# Nanobody design against an HTH merR-type domain-containing protein

Target, an HTH merR-type domain-containing protein: MPFKEKEIEKQYHSIGEVAAMFQVAPSLIRFWESEFEVLKPKKSKKGNRLFSKADIENLRMVYHLVKERGYTIQGAREVLKNRSVQTKDKMEIVKSLEKIREFLVSLKSELK

Starting nanobody, numbered sequentially along the chain: QVQLQESGGGLVQAGGSLRLSCAASGNTSSIVVMGWYRQAPGKEREFVAGISSGGTDYADSVKGRFTISRDNAKNTVYLQMNSLKPEDTAVYYCAATTRRNFDEYWGQGTQVTVSS

Backbone model:
């Protein structure tokens, strides 16, 4: 049997699903998209946003900085810009350890 | 703090139109996002339309029929609802999000009933 049936874990999430995951309004996610360069979800032909796992990880970082750590938008931009340039390798190492796995597990439990 | 007051709800026949208004008061300069949500009996609250500096967004079910707009001088957003269907029957809520903490504020809701 093809392994692809098992691989149809959700590759893309709608803005409504992502908004539910973070317990914020979809319009706030669209606003953050306009304010943060790292948030560039693919759009369908109808213009609906399709959030990949990487997009959700970036959104989690934005959420953490502005909602949990209280950064201003400009402060969060500086943190994310420096991380994307220098911390890409470190980011992959840290991601493999804990926070991303916990984040993804939490998101899967709320998709139903 | 931000207070939101919806108005413009009511009973309308299918195919008709209705315009909702949401007036914001209080610390309105901190508002970065405003939008509309709706909740039908027995269903969860769902996104309808939103507006920010990044543009406008709509749920698929209302695209082409509903239009959100904003009058910044009055700190008011509007939802123009055209070609109404019985499925649009719900309590419509206005929501706003502020810049500093991205706190969300909600109005009390206004009933829209579309009869066939």
């Amino acid at each position: 049997m093809p392994f692809k049936e098992k691989e149809i874990e959700k590759q893309y999430h709608s803005i409504g699903e992502v908004a539910a995951m973070f317990q914020v309004a979809p319009s706030l996610i669209r606003f953050w998209e306009s304010e943060f360069e790292v948030l560039k979800p693919k759009k369908s032909k109808k213009g609906n946003r399709l959030f990949s796992k990487a997009d959700i990880e970036n959104l989690r970082m934005v959420y953490h900085l502005v909602k949990e750590r209280g950064y201003t938008i400009q402060g969060a931009r500086e943190v994310l810009k420096n991380r994307s340039v220098q911390t890409k390798d470190k980011m992959e190492i840290v991601k493999s350890l804990e926070k991303i796995r916990e984040f993804l597990v939490s998101l899967k439990s709320e998709l139903k | 703090q931000v207070q939101l007051q919806e108005s413009g709800g009511g009973l309308v026949q299918a195919g008709g139109s209705l315009r909702l208004s949401c007036a914001a008061s209080g610390n309105t300069s901190s508002i970065v996002v405003m939008g509309w949500y709706r909740q039908a009996p027995g269903k969860e609250r769902e996104f309808v339309a939103g507006i920010s500096s990044g543009g406008t967004d709509y749920a698929d079910s209302v695209k082409g029929r509903f239009t959100i707009s904003r009058d910044n001088a009055k700190n008011t957003v509007y939802l123009q609802m055209n070609s109404l269907k019985p499925e649009d029957t719900a309590v419509y809520y206005c929501a706003a999000t502020t810049r500093r903490n991205f706190d969300e504020y909600w109005g009390q809701g206004t009933q829209v009933t579309v009869s066939s």

All structures and binding outcomes here are computed predictions, not measurements.

## 1. S52V/G54M

What S52V/G54M produces is far weaker predicted binding than the starting nanobody, which remains the template, the best design so far. In the binder's CDR2, S52 rests against target F31 and G54 grazes target S34. With both enlarged, no reliable binding mode emerges, perhaps because the loop lacks room for the added bulk.

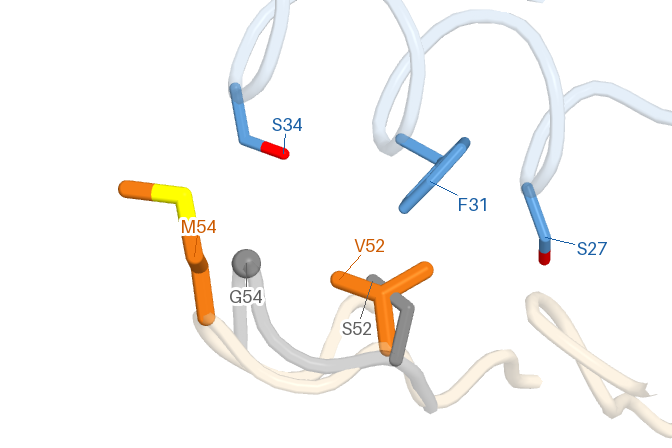
S52V/G54M overlaid on the earlier pose near target S27, F31 and S34, with old side chains gray, new ones orange and target residues blue. Here and below, any dashes link polar atoms that lie close in one sampled model; a bond that most other predictions lack is treated as absent in the text.

## 2. G54A/N101G

With G54A/N101G in place, the binder is predicted to outbind the template, and both changes carry forward. Where G54 only brushed target S34, A54 lies against target R30 and forms a backbone hydrogen bond with it. In CDR3, G101 loses the backbone bond that N101 made to target K67 and only skims V66 and K67.

Elsewhere, binder F47 and D57 gain contact with target A25 and S27, respectively, while binder Y37 leaves target P26 and binder E104 loses its bond to the A25 backbone. The new hold on R30 plausibly helps, but neither change is tested alone.

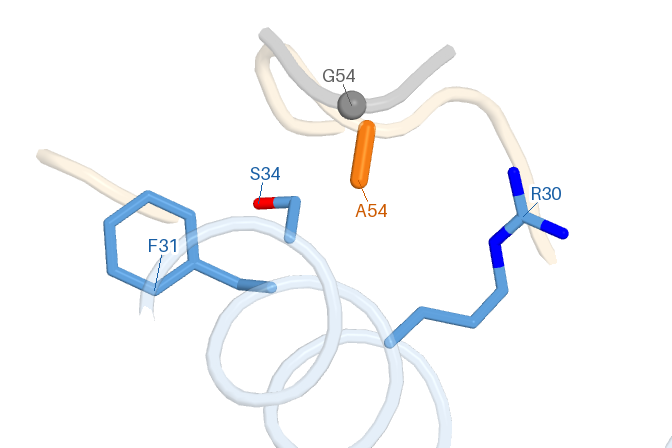
G54A beside target R30, F31 and S34.

## 3. G55S/G101Y

In the G55S/G101Y design, the binder's modelled hold on the target is much weaker than the template's. Binder G55 lightly touches target R30, as G101 does V66 and K67, and the variant cannot be placed with confidence. Glycine permits tight turns and close approach, which the new side chains may hinder.

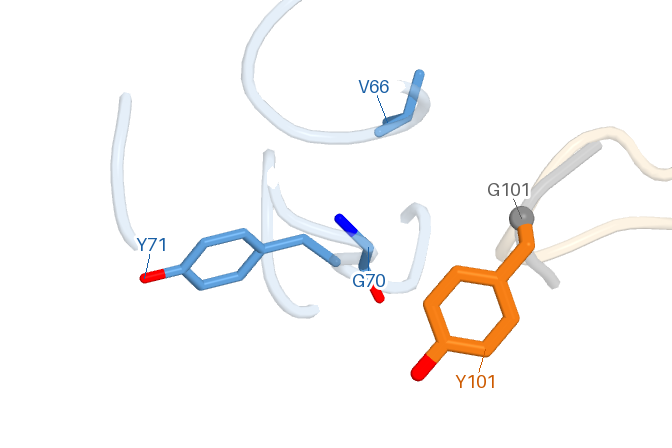
G101Y on the earlier pose, with target V66, G70 and Y71.

## 4. V33M/R100T

The prediction for V33M/R100T is a large setback. In the binder's CDR1, V33 nestles against target S27, L28 and F31, whereas binder R100 has no lasting partner. The variant finds no convincing fit. A long methionine may overfill the space that valine occupies, though an indirect role for R100 is also possible.

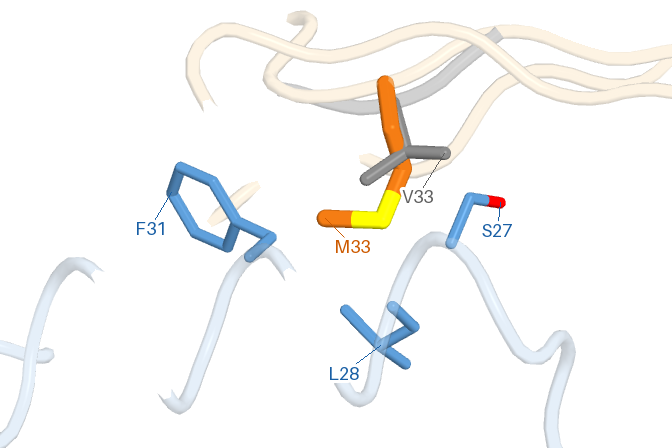
V33M on the earlier pose, with target S27, L28 and F31.

## 5. V33A/A54R

V33A/A54R yields far weaker computed binding. The template sets V33 against target S27, L28 and F31 and A54 against target R30, but the variant has no dependable pose. Alanine at 33 would remove nonpolar surface, and arginine at 54 would bring a positive charge near R30. Either could account for the loss.

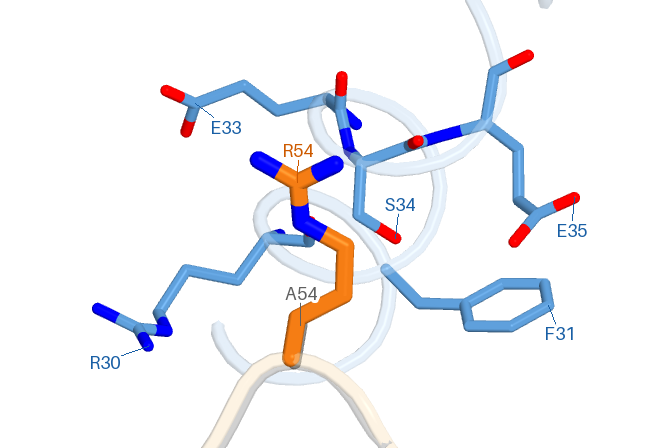
A54R on the earlier pose, with target R30, F31, E33, S34 and E35.

## 6. G50Q/S53Y

Carrying G50Q/S53Y, the binder is expected to fall far short of the template. Binder G50 and S53 make only glancing contact with target S27 and F31, respectively. Their larger replacements leave the complex poorly defined, which suggests that a light contact need not mean free space.

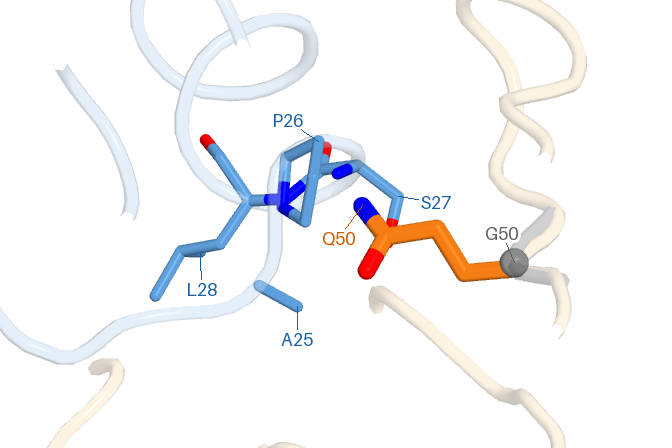
G50Q on the earlier pose, with target A25, P26, S27 and L28.

## 7. S52G/R100Q

In the S52G/R100Q design, the predicted grip is much weaker. Glycine removes the binder side chain that meets target F31, while glutamine replaces an arginine with no stable target contact. The binder's placement becomes uncertain, possibly through lost packing or a looser CDR2.

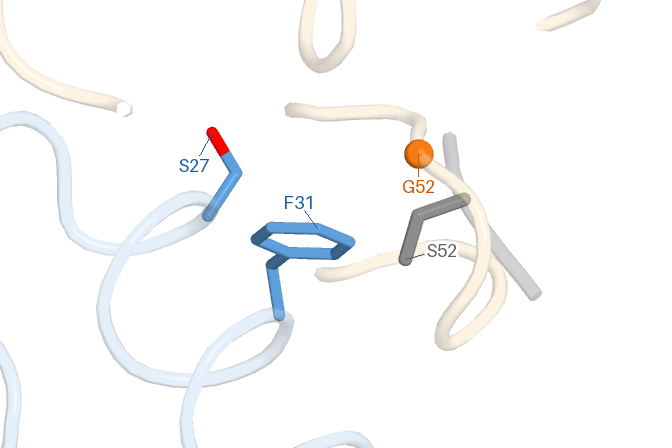
S52G beside target S27 and F31.

## 8. G50S/S53R

G50S/S53R amounts to a major predicted setback. The binder's faint contacts from G50 to target S27 and from S53 to target F31 give way to an unsettled pose. Even with a smaller residue at 50 than in design 6, crowding remains plausible, since arginine adds considerable length at 53.

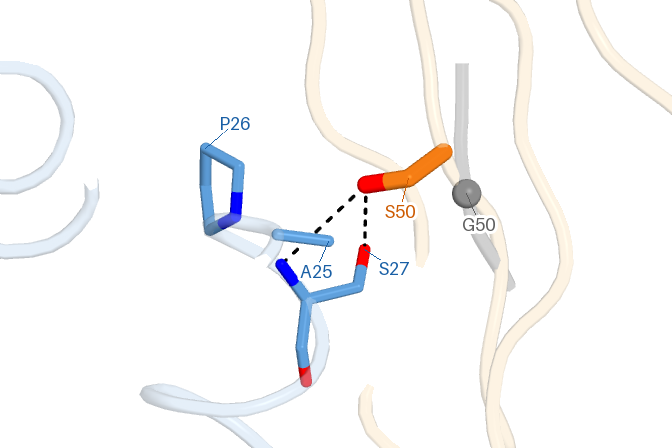
G50S beside target A25, P26 and S27.

## 9. G55P/F102Y

What G55P/F102Y produces is much weaker modelled binding. Binder F102 sits among target L28, F31, W32, V66, K67 and I73, with a backbone hydrogen bond to K67, while binder G55 skims target R30. No trustworthy complex results. The tyrosine hydroxyl may be costly to bury in this largely nonpolar patch, or proline may distort the CDR2 turn.

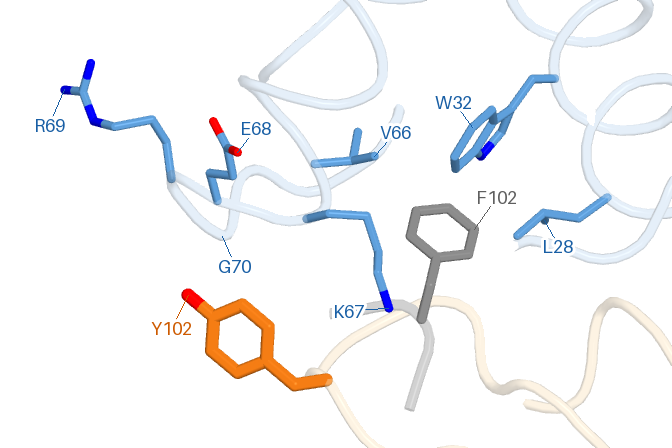
F102Y on the earlier pose, with target L28, W32, V66 and K67.

## 10. V32R/G50S

With V32R/G50S, the binder is predicted to underperform the template by a wide margin. Binder V32 leans on target F31 and binder G50 just reaches target S27, but the variant has no clear docking position. A long, charged arginine may suit this site less than a compact hydrocarbon, although G50S could also be responsible.

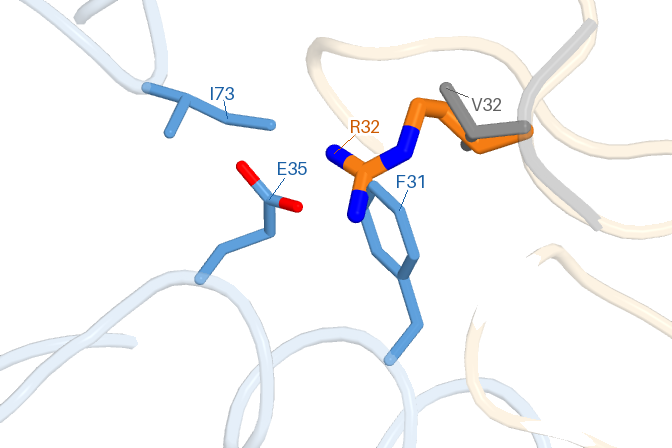
V32R on the earlier pose, with target F31, E35 and I73.

## 11. S53D/F102G

In the S53D/F102G design, the computed hold is far weaker. The binder loses the ring that contacts target L28, F31, W32, V66, K67 and I73, and gains a charge where S53 brushed F31. No reliable pose remains. Emptying the hydrophobic patch seems the likelier cause, but the pair does not separate the effects.

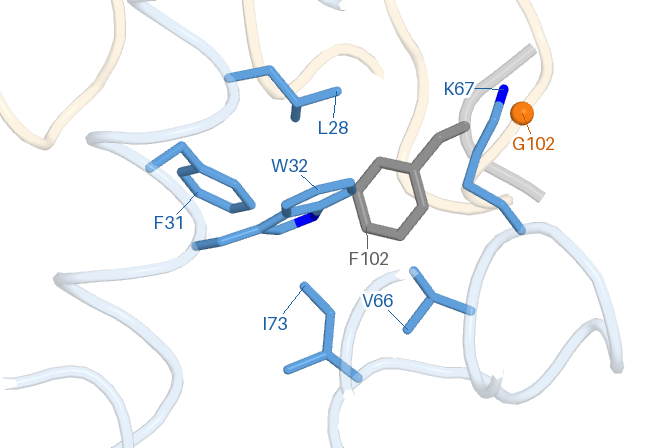
F102G on the earlier pose, with target L28, F31, W32, V66, K67 and I73.

## 12. S52K/G101I

For S52K/G101I, the forecast is a severe setback. Two small binder residues, S52 against target F31 and G101 at the edge of target V66 and K67, become bulky, and the binder no longer docks convincingly. Lysine may fit poorly against the ring, and branched isoleucine may restrict the CDR3 backbone.

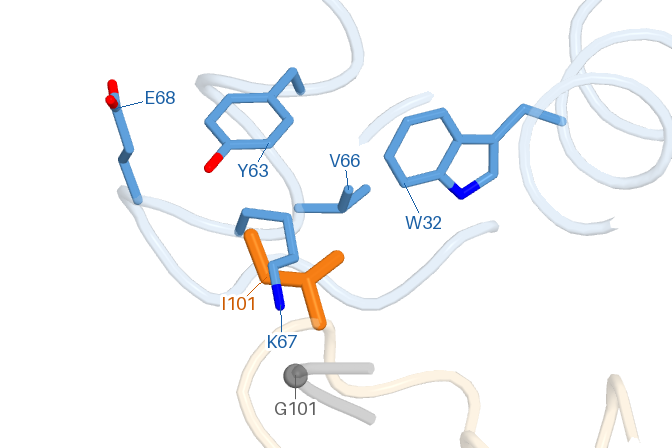
G101I on the earlier pose, with target W32, Y63, V66, K67 and E68.

## 13. V32Y/D57E

V32Y/D57E gives far weaker predicted binding. In the template, V32 contacts target F31, and D57 lies against target P26, S27 and R30, forming a salt bridge with R30. The variant's pose is unresolved. Glutamate keeps the charge but may carry it too far, and tyrosine may be too large beside F31.

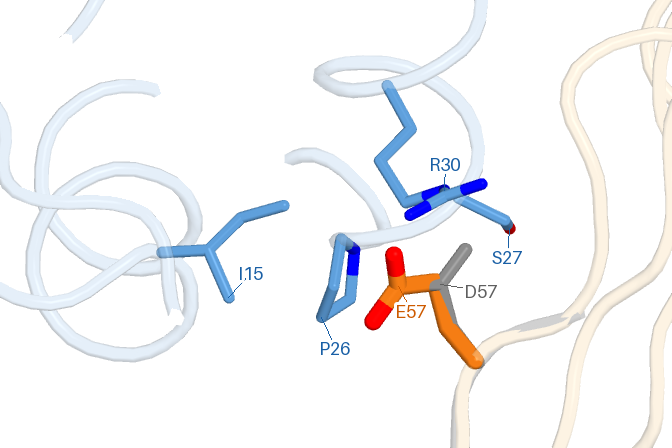
D57E on the earlier pose, with target I15, P26, S27 and R30.

## 14. S52T/R100H

With S52T/R100H in place, the binder is expected to trail the template badly. Threonine adds just a methyl group where binder S52 meets target F31, and binder R100 has no persistent contact to lose, yet no credible pose appears. Position 52 may be tightly constrained, or R100 may matter in a way the contacts do not show.

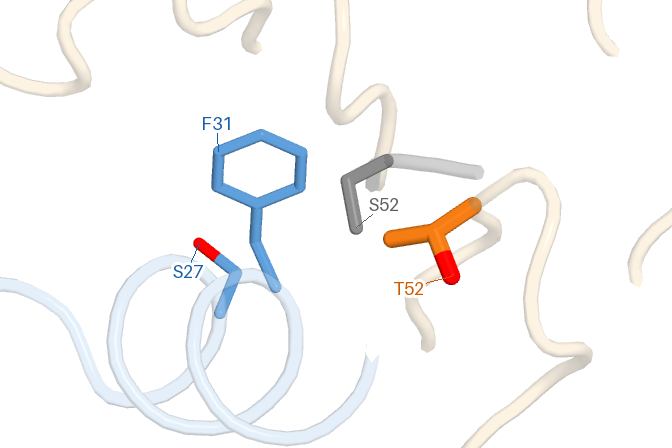
S52T beside target S27 and F31.

## 15. V32I/R99A

In the V32I/R99A design, the binder's predicted hold is far stronger, and this becomes the template. Binder I32 keeps valine's contact with target F31, with one more carbon. Binder A99 lightly touches target V66 and I73, where R99 had no steady partner.

Nearby, binder F102 reaches target V62 and binder D103 forms a salt bridge with target K67. The backbone hydrogen bond to K67 now comes from binder G101 instead of F102. Isoleucine may cover F31 better, and removing the arginine may let CDR3 settle into the nonpolar patch, but their separate contributions are unknown.

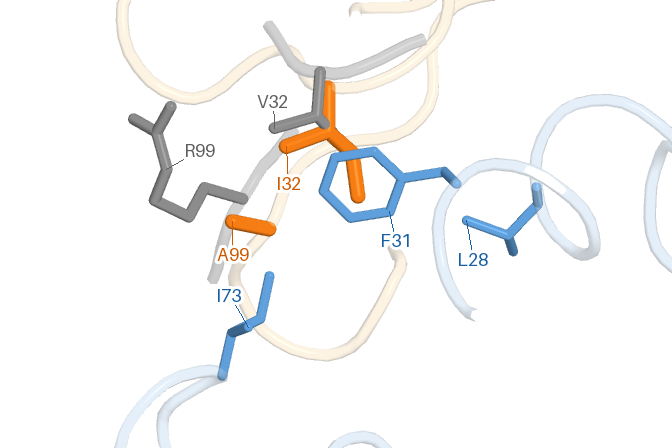
V32I/R99A beside target L28, F31 and I73.

## 16. G50S/G101P

G50S/G101P is a large computed setback against the new template. Binder S50 grazes target S27 just as glycine did. Binder P101 loses the backbone hydrogen bond to target K67, and the contacts from binder F102 to target V62 and binder D103 to K67 also disappear. Proline has a constrained backbone and no amide hydrogen, so it plausibly disrupts CDR3, though a cost from G50S cannot be excluded.

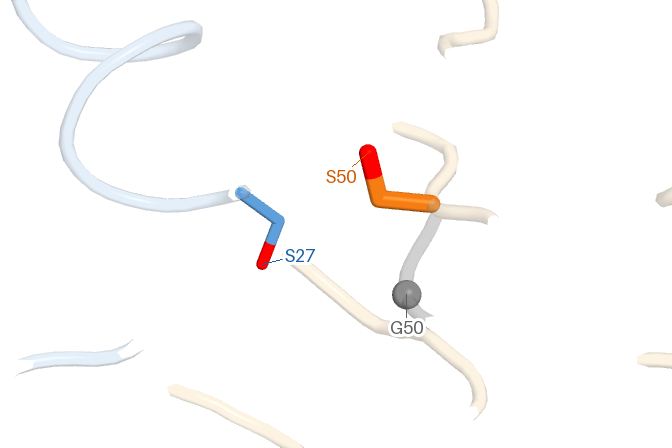
G50S beside target S27.

## 17. A54Y/T56P

What A54Y/T56P produces is weaker predicted binding. Binder Y54 keeps the backbone bond to target R30 and trades packing there for target F31, S34 and E35, adding a hydrogen bond to E35. However, binder P56 loses threonine's backbone bond to R30, and binder S52 comes away from F31. The new contacts apparently fail to repay these losses.

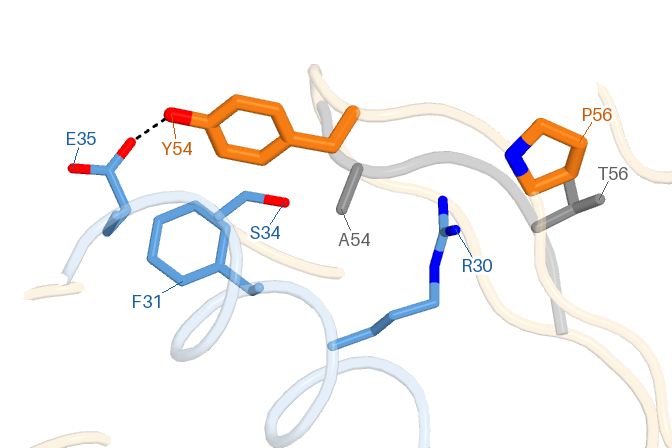
A54Y/T56P beside target R30, F31, S34 and E35.

## 18. T56A/G101N

With T56A/G101N, the binder is predicted to roughly match the template, which is retained. Binder A56 preserves the backbone bond to target R30, suggesting that the threonine side chain is dispensable. Binder N101 loses the backbone bond to target K67 and only brushes V66, K67 and G70. A new backbone bond from binder G50 to target S27 may compensate.

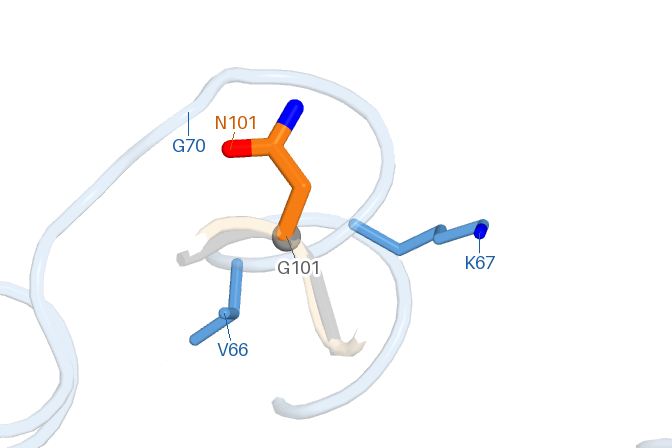
G101N with the old binder overlaid on the new pose, beside target V66, K67 and G70.

## What the predictions favor

The best overall is design 15, which carries V32I/G54A/R99A/N101G. It is predicted to bind far better than the starting nanobody, with moderate confidence in the modelled interface.

Final sequence: QVQLQESGGGLVQAGGSLRLSCAASGNTSSIIVMGWYRQAPGKEREFVAGISSAGTDYADSVKGRFTISRDNAKNTVYLQMNSLKPEDTAVYYCAATTARGFDEYWGQGTQVTVSS

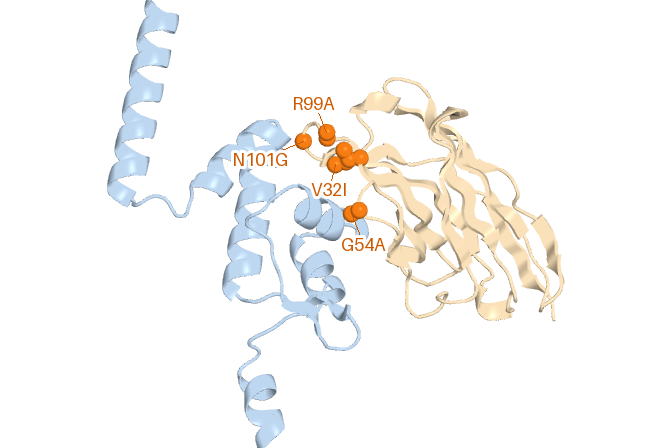
The final complex, with the target pale blue, the binder pale orange and side chains that differ from the start as orange spheres.

The predictions favor nonpolar cover for the target's helical surface. Binder F102 supplies an aromatic ring against target L28, W32, V62, V66 and I73. The binder's branched hydrocarbons I32 and V33 meet target F31, supported by a small serine at 52. Binder T97 contacts target L28, and framework F47 covers target A25 and P26.

They also favor an aspartate and backbone hydrogen bonds for each of two basic target residues. R30 pairs with binder D57 and bonds with A54 and T56, while K67 pairs with binder D103 and bonds with G101. Alanine suits binder positions 54 and 99, and A56 with N101 is tolerated.

Because every change comes paired, the cautions are inferences. The predictions disfavor replacing binder V33, S52, D57, R100 or F102, enlarging G50, S53 or G55, placing arginine or tyrosine at 32 or bulky residues at 54 or 101, and introducing proline where the backbone bonds to the target.